The target is a DUF4467 domain-containing protein from Bacillaceae.

Target sequence: MRFKPLVVLILSLSFLSACKDDYEKTKSIQKEKYDSAINQVIELENERLKSENKPEIKRNETGIVVYNKGELIWLLYYVDSKEVTATYQKENNKYVLLPAKEASDKIDEANEEYIENLGKK

Starting binder sequence: SASADELLQILISIRALLQSEEFQKAKAEAKNDPKIKLQIKIIKFEIRSFIKYYRRVAAENGDDGGDDFVDADDLEEILRLVQ

Predicted structure:
């Protein structure tokens, strides 16, 4: 049961080989576009984690999704093997943590524009 | 670079994936499992990236490649399935 999404993911990777160079170029452009915003959100989450006496997270160990031209940034990471999510919304050129209920509703209607998969390719 | 036939087979595989029972179950499980949710977001992003690539290749081959490529209505249906 828990392995079905991994099977789907493995199958999806095979179709990207046909357009690998174009896919990698597009990701590089989007990474450059959102790099500063992602770093800001990671820093904000680390400030929050520090205030809770929790370990700092690293960007290359975090699942990251950018939505709606940078208006929403979703994070997935692990603390003591527990999955944690946080969603930030851009307000006046700064990012603010959203309550979980509001974040879920907004993300369900948003389109993914850039993704980092726990530092994996 | 991939041929029109190879790109068509990839589109057929994507449509089958999106309509599969496994994908529908994974979407249902993702509602309460952030790791599965991330995997689905990755798959959707990869599919959208491929369709964007497909459209560009089809447009670049409009005079000679138009008959070898899937029409816009079929691509829009796949994009609806990705939603």

All structures and rankings here are computational predictions of the interface, and none has been checked by experiment.

## Design 1: D33→A and E46→M

Binder D33 sits in a loop close to the like-charged target E83. E46, on binder helix 3, hydrogen-bonds to target S12 and lies against F15, L16 and Y23.

The design ranks far worse than the starting sequence, which remains the parent. It has no reliable predicted placement. Removing a repulsive charge should do little harm, so suspicion falls on the loss of E46, though neither mutation is tested alone.

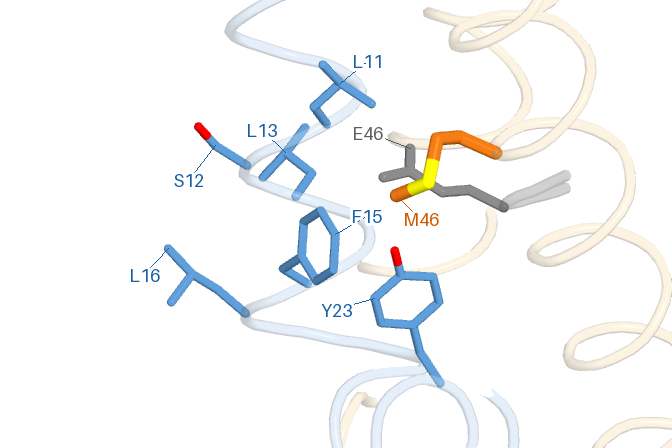
E46→M beside target S12, F15, L16 and Y23, with the old side chain gray, the new one orange and target residues blue. The close-ups each come from a single predicted structure, whose polar contacts are dashed; the discussion ignores those that don't recur across predictions.

## Design 2: E22→K and E29→R

Both mutations reverse charges on binder helix 2, where E22 has no consistent partner and E29 only grazes target M1.

This pair ranks far worse and is dropped. The binder's position becomes uncertain, and such sparse original contacts do not explain why.

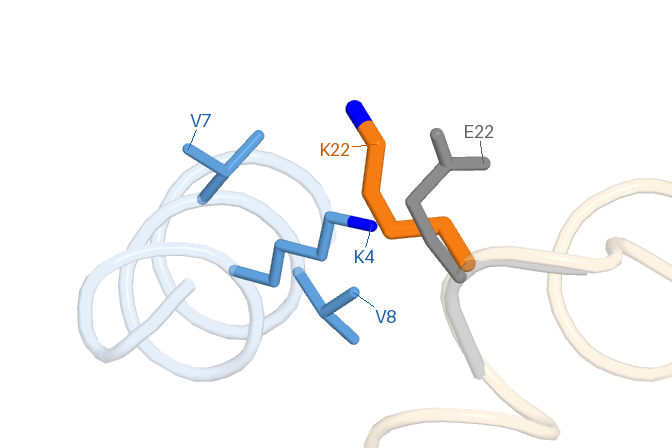
E22→K, overlaid on the parent's pose, near target K4, V7 and V8.

## Design 3: A2→L and E46→S

Binder A2, in the N-terminal loop, rests against target A18. E46 holds its hydrogen bond to target S12 and meets F15, L16 and Y23.

The result ranks far worse than the parent sequence, with no dependable binding mode. Serine is polar but probably too short to cover the surface that glutamate reaches. The extra bulk at position 2 could also contribute.

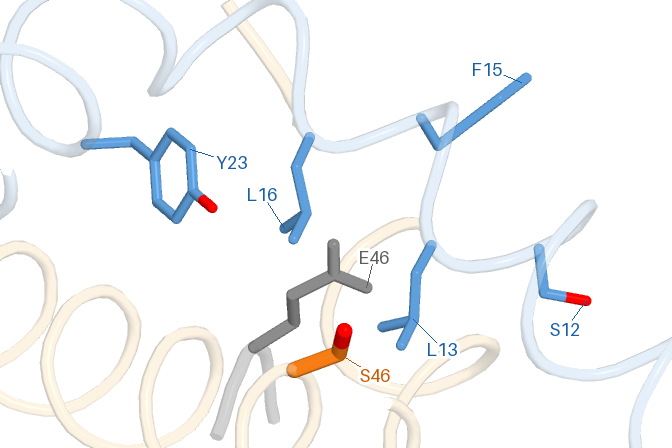
E46→S with target S12, F15, L16 and Y23.

## Design 4: K35→E and Y53→V

Near the start of binder helix 3, K35 brushes target L76, Y78 and E83. Farther along, Y53 leans on target C19 and D22.

Together the mutations rank worse and are set aside. The new contacts cannot be read with confidence. Valine lacks tyrosine's reach and favors helices less, while the added glutamate may repel target E83.

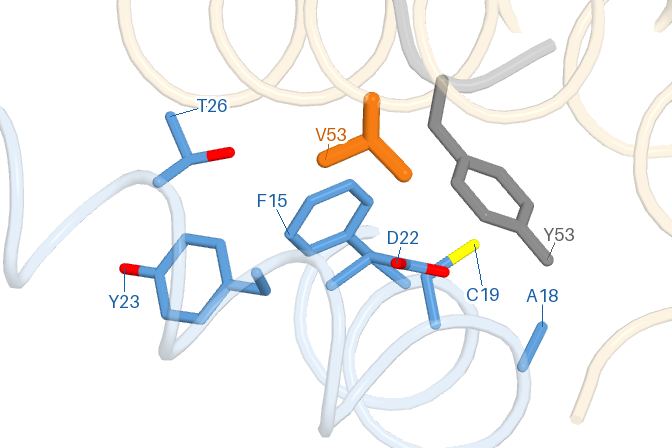
Y53→V near target C19, D22 and Y23.

## Design 5: Q39→E and I47→K

Two uncharged residues of binder helix 3 become charged. Q39 contacts target P5, and I47 contacts target F15.

The design ranks far worse, and no trustworthy complex emerges. Replacing a hydrophobic partner of target F15 with lysine is a plausible cause, although its effect cannot be separated from that of Q39→E.

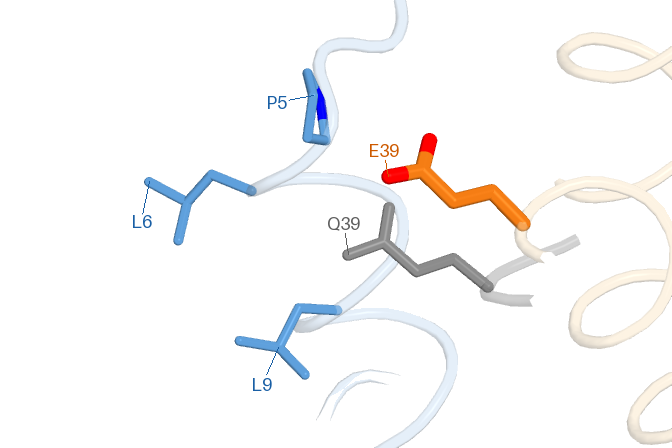
Q39→E beside target P5, L6 and L9.

## Design 6: A26→S and D33→E

A26, on binder helix 2, makes no lasting contact with the target. The loop residue D33 places its negative charge near target E83.

This design ranks better and becomes the parent sequence. S26 lightly touches target F3, E33 only skims E83, and the backbone of binder K35 gains a hydrogen bond to E83. The longer glutamate may carry its charge away from the target's acid and let the loop settle, but S26 could share the credit.

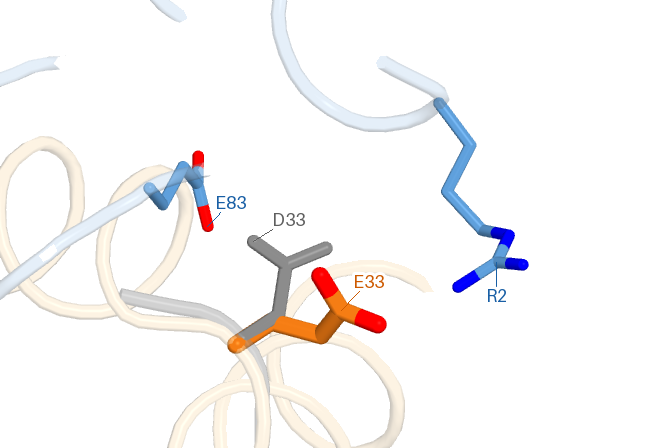
D33→E with target R2 and E83.

## Design 7: F45→R and E46→D

In the middle of binder helix 3, F45 lies across target Y23, E112, E113 and I115. Its neighbor E46 meets target F15 and Y23.

The mutant ranks far worse than the new parent sequence and cannot be placed reliably. Despite the nearby target acids, position 45 probably needs nonpolar packing more than a positive charge. Aspartate at 46 preserves the charge but gives up length and helix propensity.

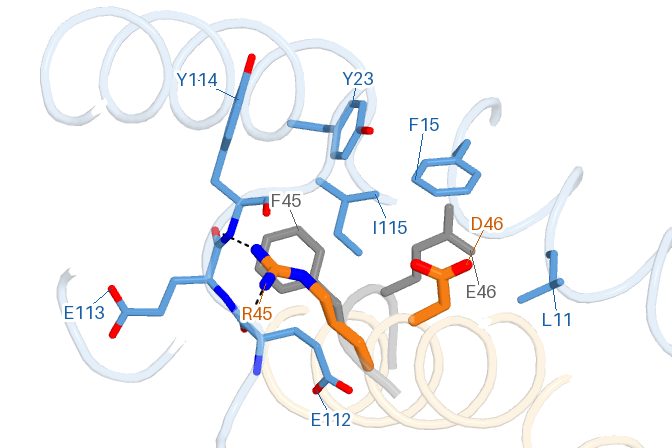
F45→R and E46→D among target F15, Y23, E112, E113 and I115.

## Design 8: I10→L and S26→P

I10, on binder helix 1, has only marginal contact with target F15 and A18. S26 is similarly peripheral, just reaching target F3.

The pair ranks far worse and is discarded. No convincing arrangement is predicted. Proline is the likelier cause, since it lacks the backbone amide hydrogen that a helix relies on and may distort helix 2.

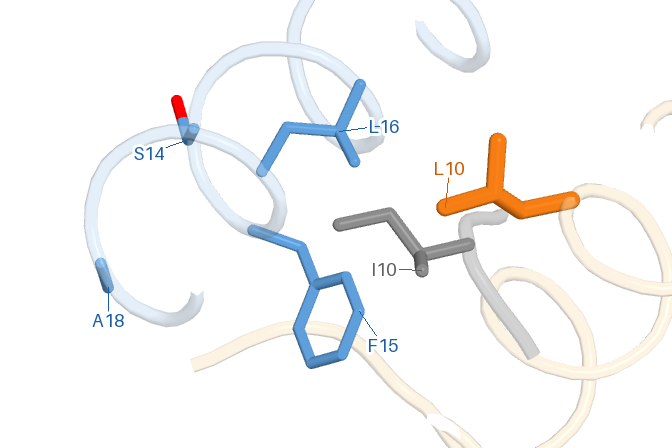
I10→L near target F15 and A18.

## Design 9: I10→A and S13→N

Both mutations fall on binder helix 1, where I10 grazes target F15 and A18 and S13 has no regular partner.

The design ranks about the same, so the parent sequence stays. A10 packs against target F15, N13 remains out of steady contact, and binder K35 loses its backbone hydrogen bond to target E83. Position 10 apparently does not need a large side chain, which adds to the case against proline in design 8.

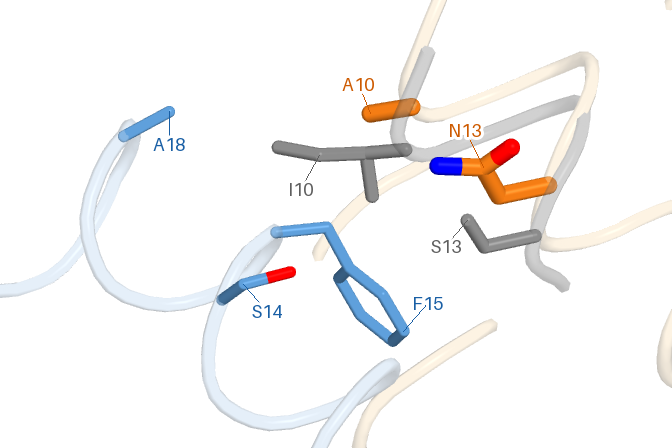
I10→A and S13→N with target S14, F15 and A18.

## Design 10: F45→L and S49→F

Binder F45 contacts target Y23, E112, E113 and I115. One helical turn away, the small S49 reaches only target Y23.

The combination ranks better, and both mutations are carried forward. L45 lies along target E112, E113, Y114 and I115, while F49 covers C19, D22, Y23 and T26. The binder shifts, bringing its L11, I14 and L17 against target L16, S12 and L9, respectively, and taking E46 off target F15. The new ring probably fills space that serine leaves open while leucine keeps position 45 hydrophobic, though their contributions are not separated.

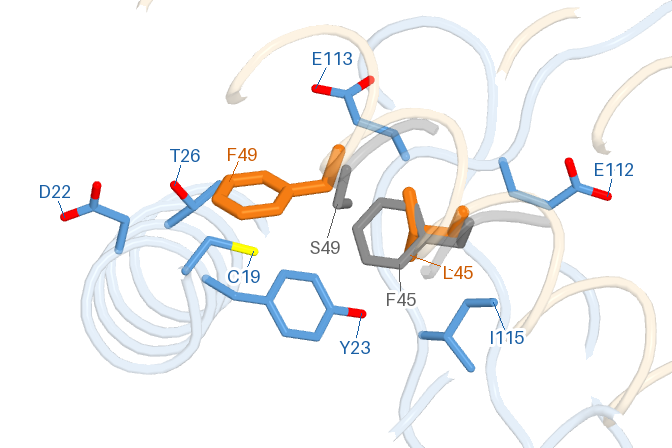
F45→L and S49→F against target C19, D22, Y23, T26, E112, E113 and I115.

## Design 11: L38→M and Y53→V

On binder helix 3, L38 nestles among target W74, L76, N117 and L118, and Y53 rests on target C19 and D22.

Against the updated parent sequence, this design ranks far worse. Its binding mode is unresolved. Y53→V also appears in design 4, which suggests that the tyrosine matters, but the more flexible methionine may add a cost.

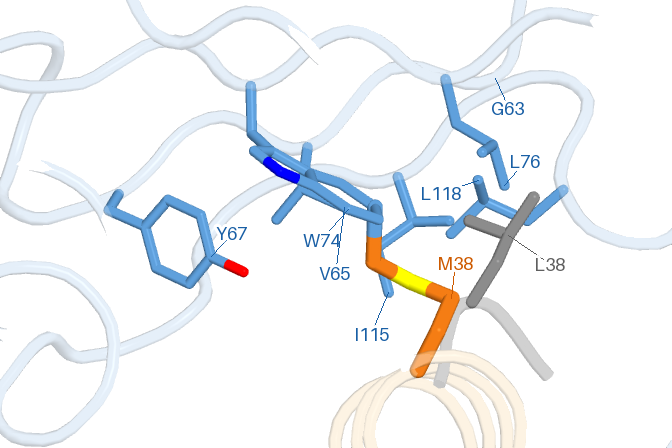
L38→M near target V65, W74, L76 and L118.

## Design 12: I42→Q and R48→D

I42, on binder helix 3, touches target I115 and N117. R48 packs against and hydrogen-bonds to target N111, and forms a salt bridge with E112.

The design ranks worse and is not kept. Q42 hydrogen-bonds to target Y23 and contacts I115 and L118, while D48 has no stable partner. The binder moves and loses helix 1 contacts, although its K41 gains a salt bridge to target E112. Reversing the charge beside E112 likely hurts, and making position 42 polar may too.

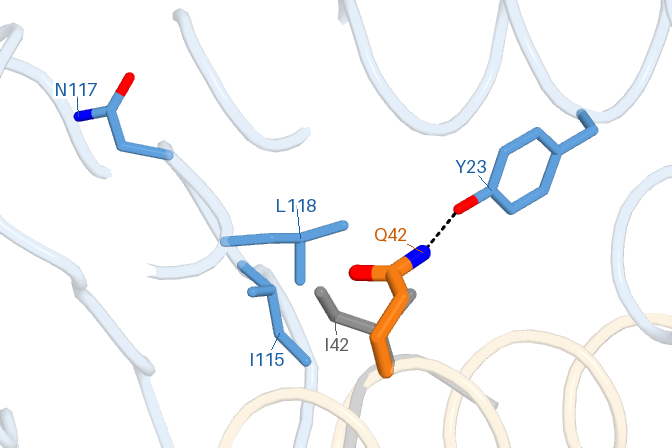
I42→Q with target Y23, I115, N117 and L118.

## Design 13: P34→M and L75→V

P34 begins binder helix 3, against target L76, E83 and T85. L75, on helix 4, scarcely reaches target L16.

The ranking is essentially unchanged, and the parent sequence is retained. M34 keeps only the contact with target E83, and V75 has no steady one. As the binder shifts, its helix 1 trades partners and its K44 meets target E112, so gains may offset losses.

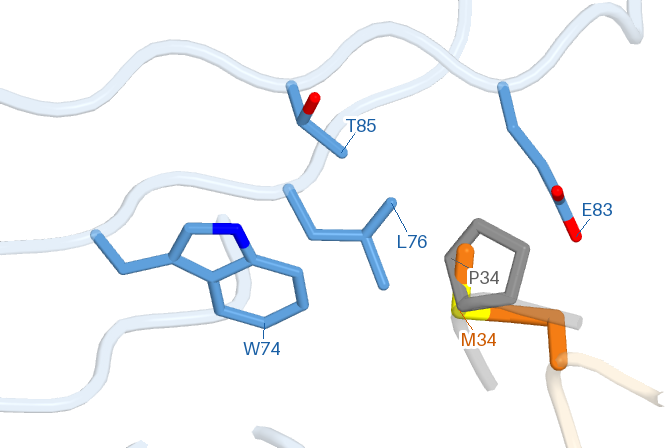
P34→M beside target W74, L76, E83 and T85.

## Design 14: S26→L and K41→A

In the parent sequence, binder S26 now sits against target F3 and P5. K41, on helix 3, hydrogen-bonds to target Y67 and contacts W74 and E112.

This design ranks better and takes over as the parent sequence. L26 has no persistent contact, while A41 fits against target V65 and E112. The binder repositions: its P34 and K37 reach target W74 and its A2 reaches target A18, at the expense of some helix 1 contacts. Alanine may let helix 3 sit closer to the target's sheet, and leucine may stabilize helix 2. Either could account for the gain.

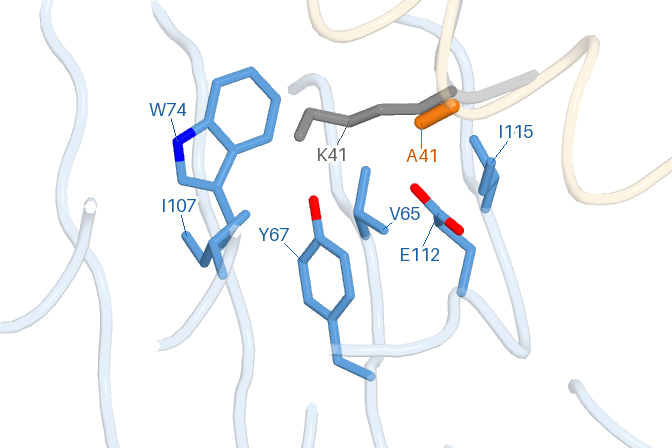
K41→A among target V65, Y67, W74 and E112.

## Design 15: E29→F and Q39→M

Two polar binder residues become hydrophobic. E29 forms a salt bridge with target R2, and Q39 hydrogen-bonds to target N117.

The mutant ranks far worse and is dropped. F29 still touches target R2, while M39 meets F3 and L6. In the shifted complex, binder K37 leaves target W74 and binder L38 leaves target N117. The lost polar interactions may help align the binder in a way that the new nonpolar contacts do not.

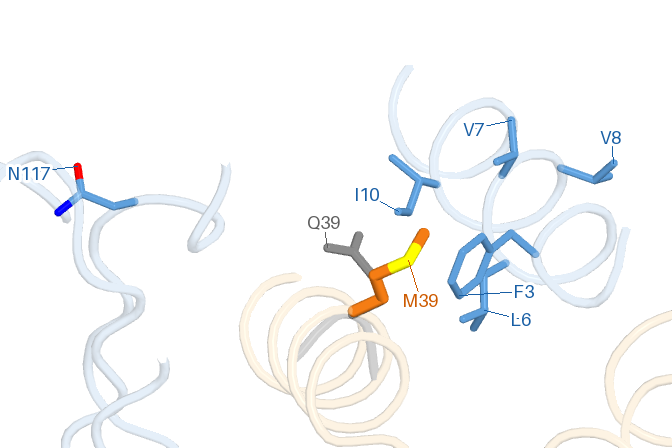
Q39→M near target F3, L6 and N117.

## Design 16: P34→G and L38→M

Binder P34 lies against target W74, L76, E83 and T85. A turn later, L38 contacts target W74, N117 and L118.

The pair ranks worse, leaving the parent sequence in place. The backbones of binder G34 and K35 hydrogen-bond to target E83, and M38 reaches target G63, V65, W74 and N117. However, binder Q39 loses its hydrogen bond to target N117, and A41 its contact with target V65. Glycine probably sacrifices packing and rigidity, and methionine may crowd A41 away.

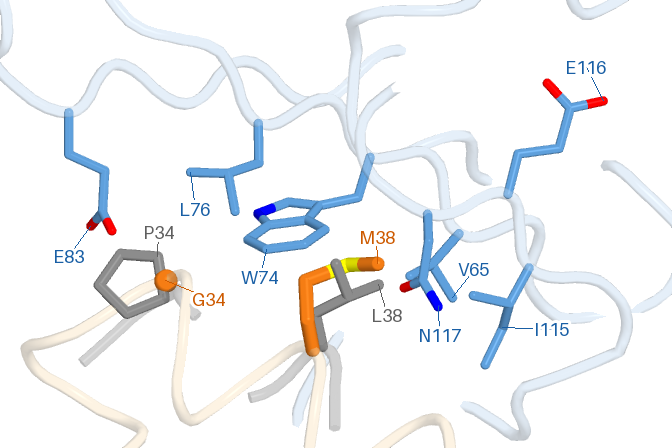
P34→G and L38→M with target V65, W74, L76, E83 and N117.

## The final design and what the target favors

Design 14 is the best overall. It carries A26→L, D33→E, K41→A, F45→L and S49→F, ranks far better than the start, and has a confidently predicted interface.

Final binder sequence: SASADELLQILISIRALLQSEEFQKLKAEAKNEPKIKLQIAIIKLEIRFFIKYYRRVAAENGDDGGDDFVDADDLEEILRLVQ

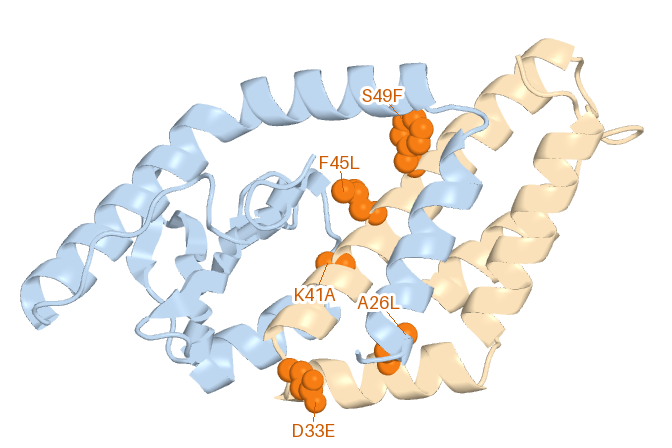
The final complex, with the target pale blue, the binder pale orange and side chains that differ from the start as orange spheres.

The predictions favor a binder whose helix 3 spans the target's sheet and neighboring helical surface. Because mutations come in pairs, preferences at single positions remain inferences. On the sheet, the favored pattern is binder P34 and L38 around target W74, a small A41 against V65, and aliphatic I42 and L45 along I115. On the helical surface, it is aromatic binder F49 and Y53 over target C19 and D22, with E46 against F15, L16 and Y23.

Polar partners border this core in the model. Binder K44 and R48 pair with target E112, R56 with target D22, E29 and E33 with target R2, and Q39 with target N117. Binder positions 10, 13 and 75 appear to allow some change, and 34 tolerates methionine.

The predictions argue against proline within binder helix 2, positive charge at 45 or 47, an acid at 48, glycine at 34, methionine at 38 and valine at 53. They also favor keeping E29, Q39 and E46, since every design that replaces one of them ranks far worse.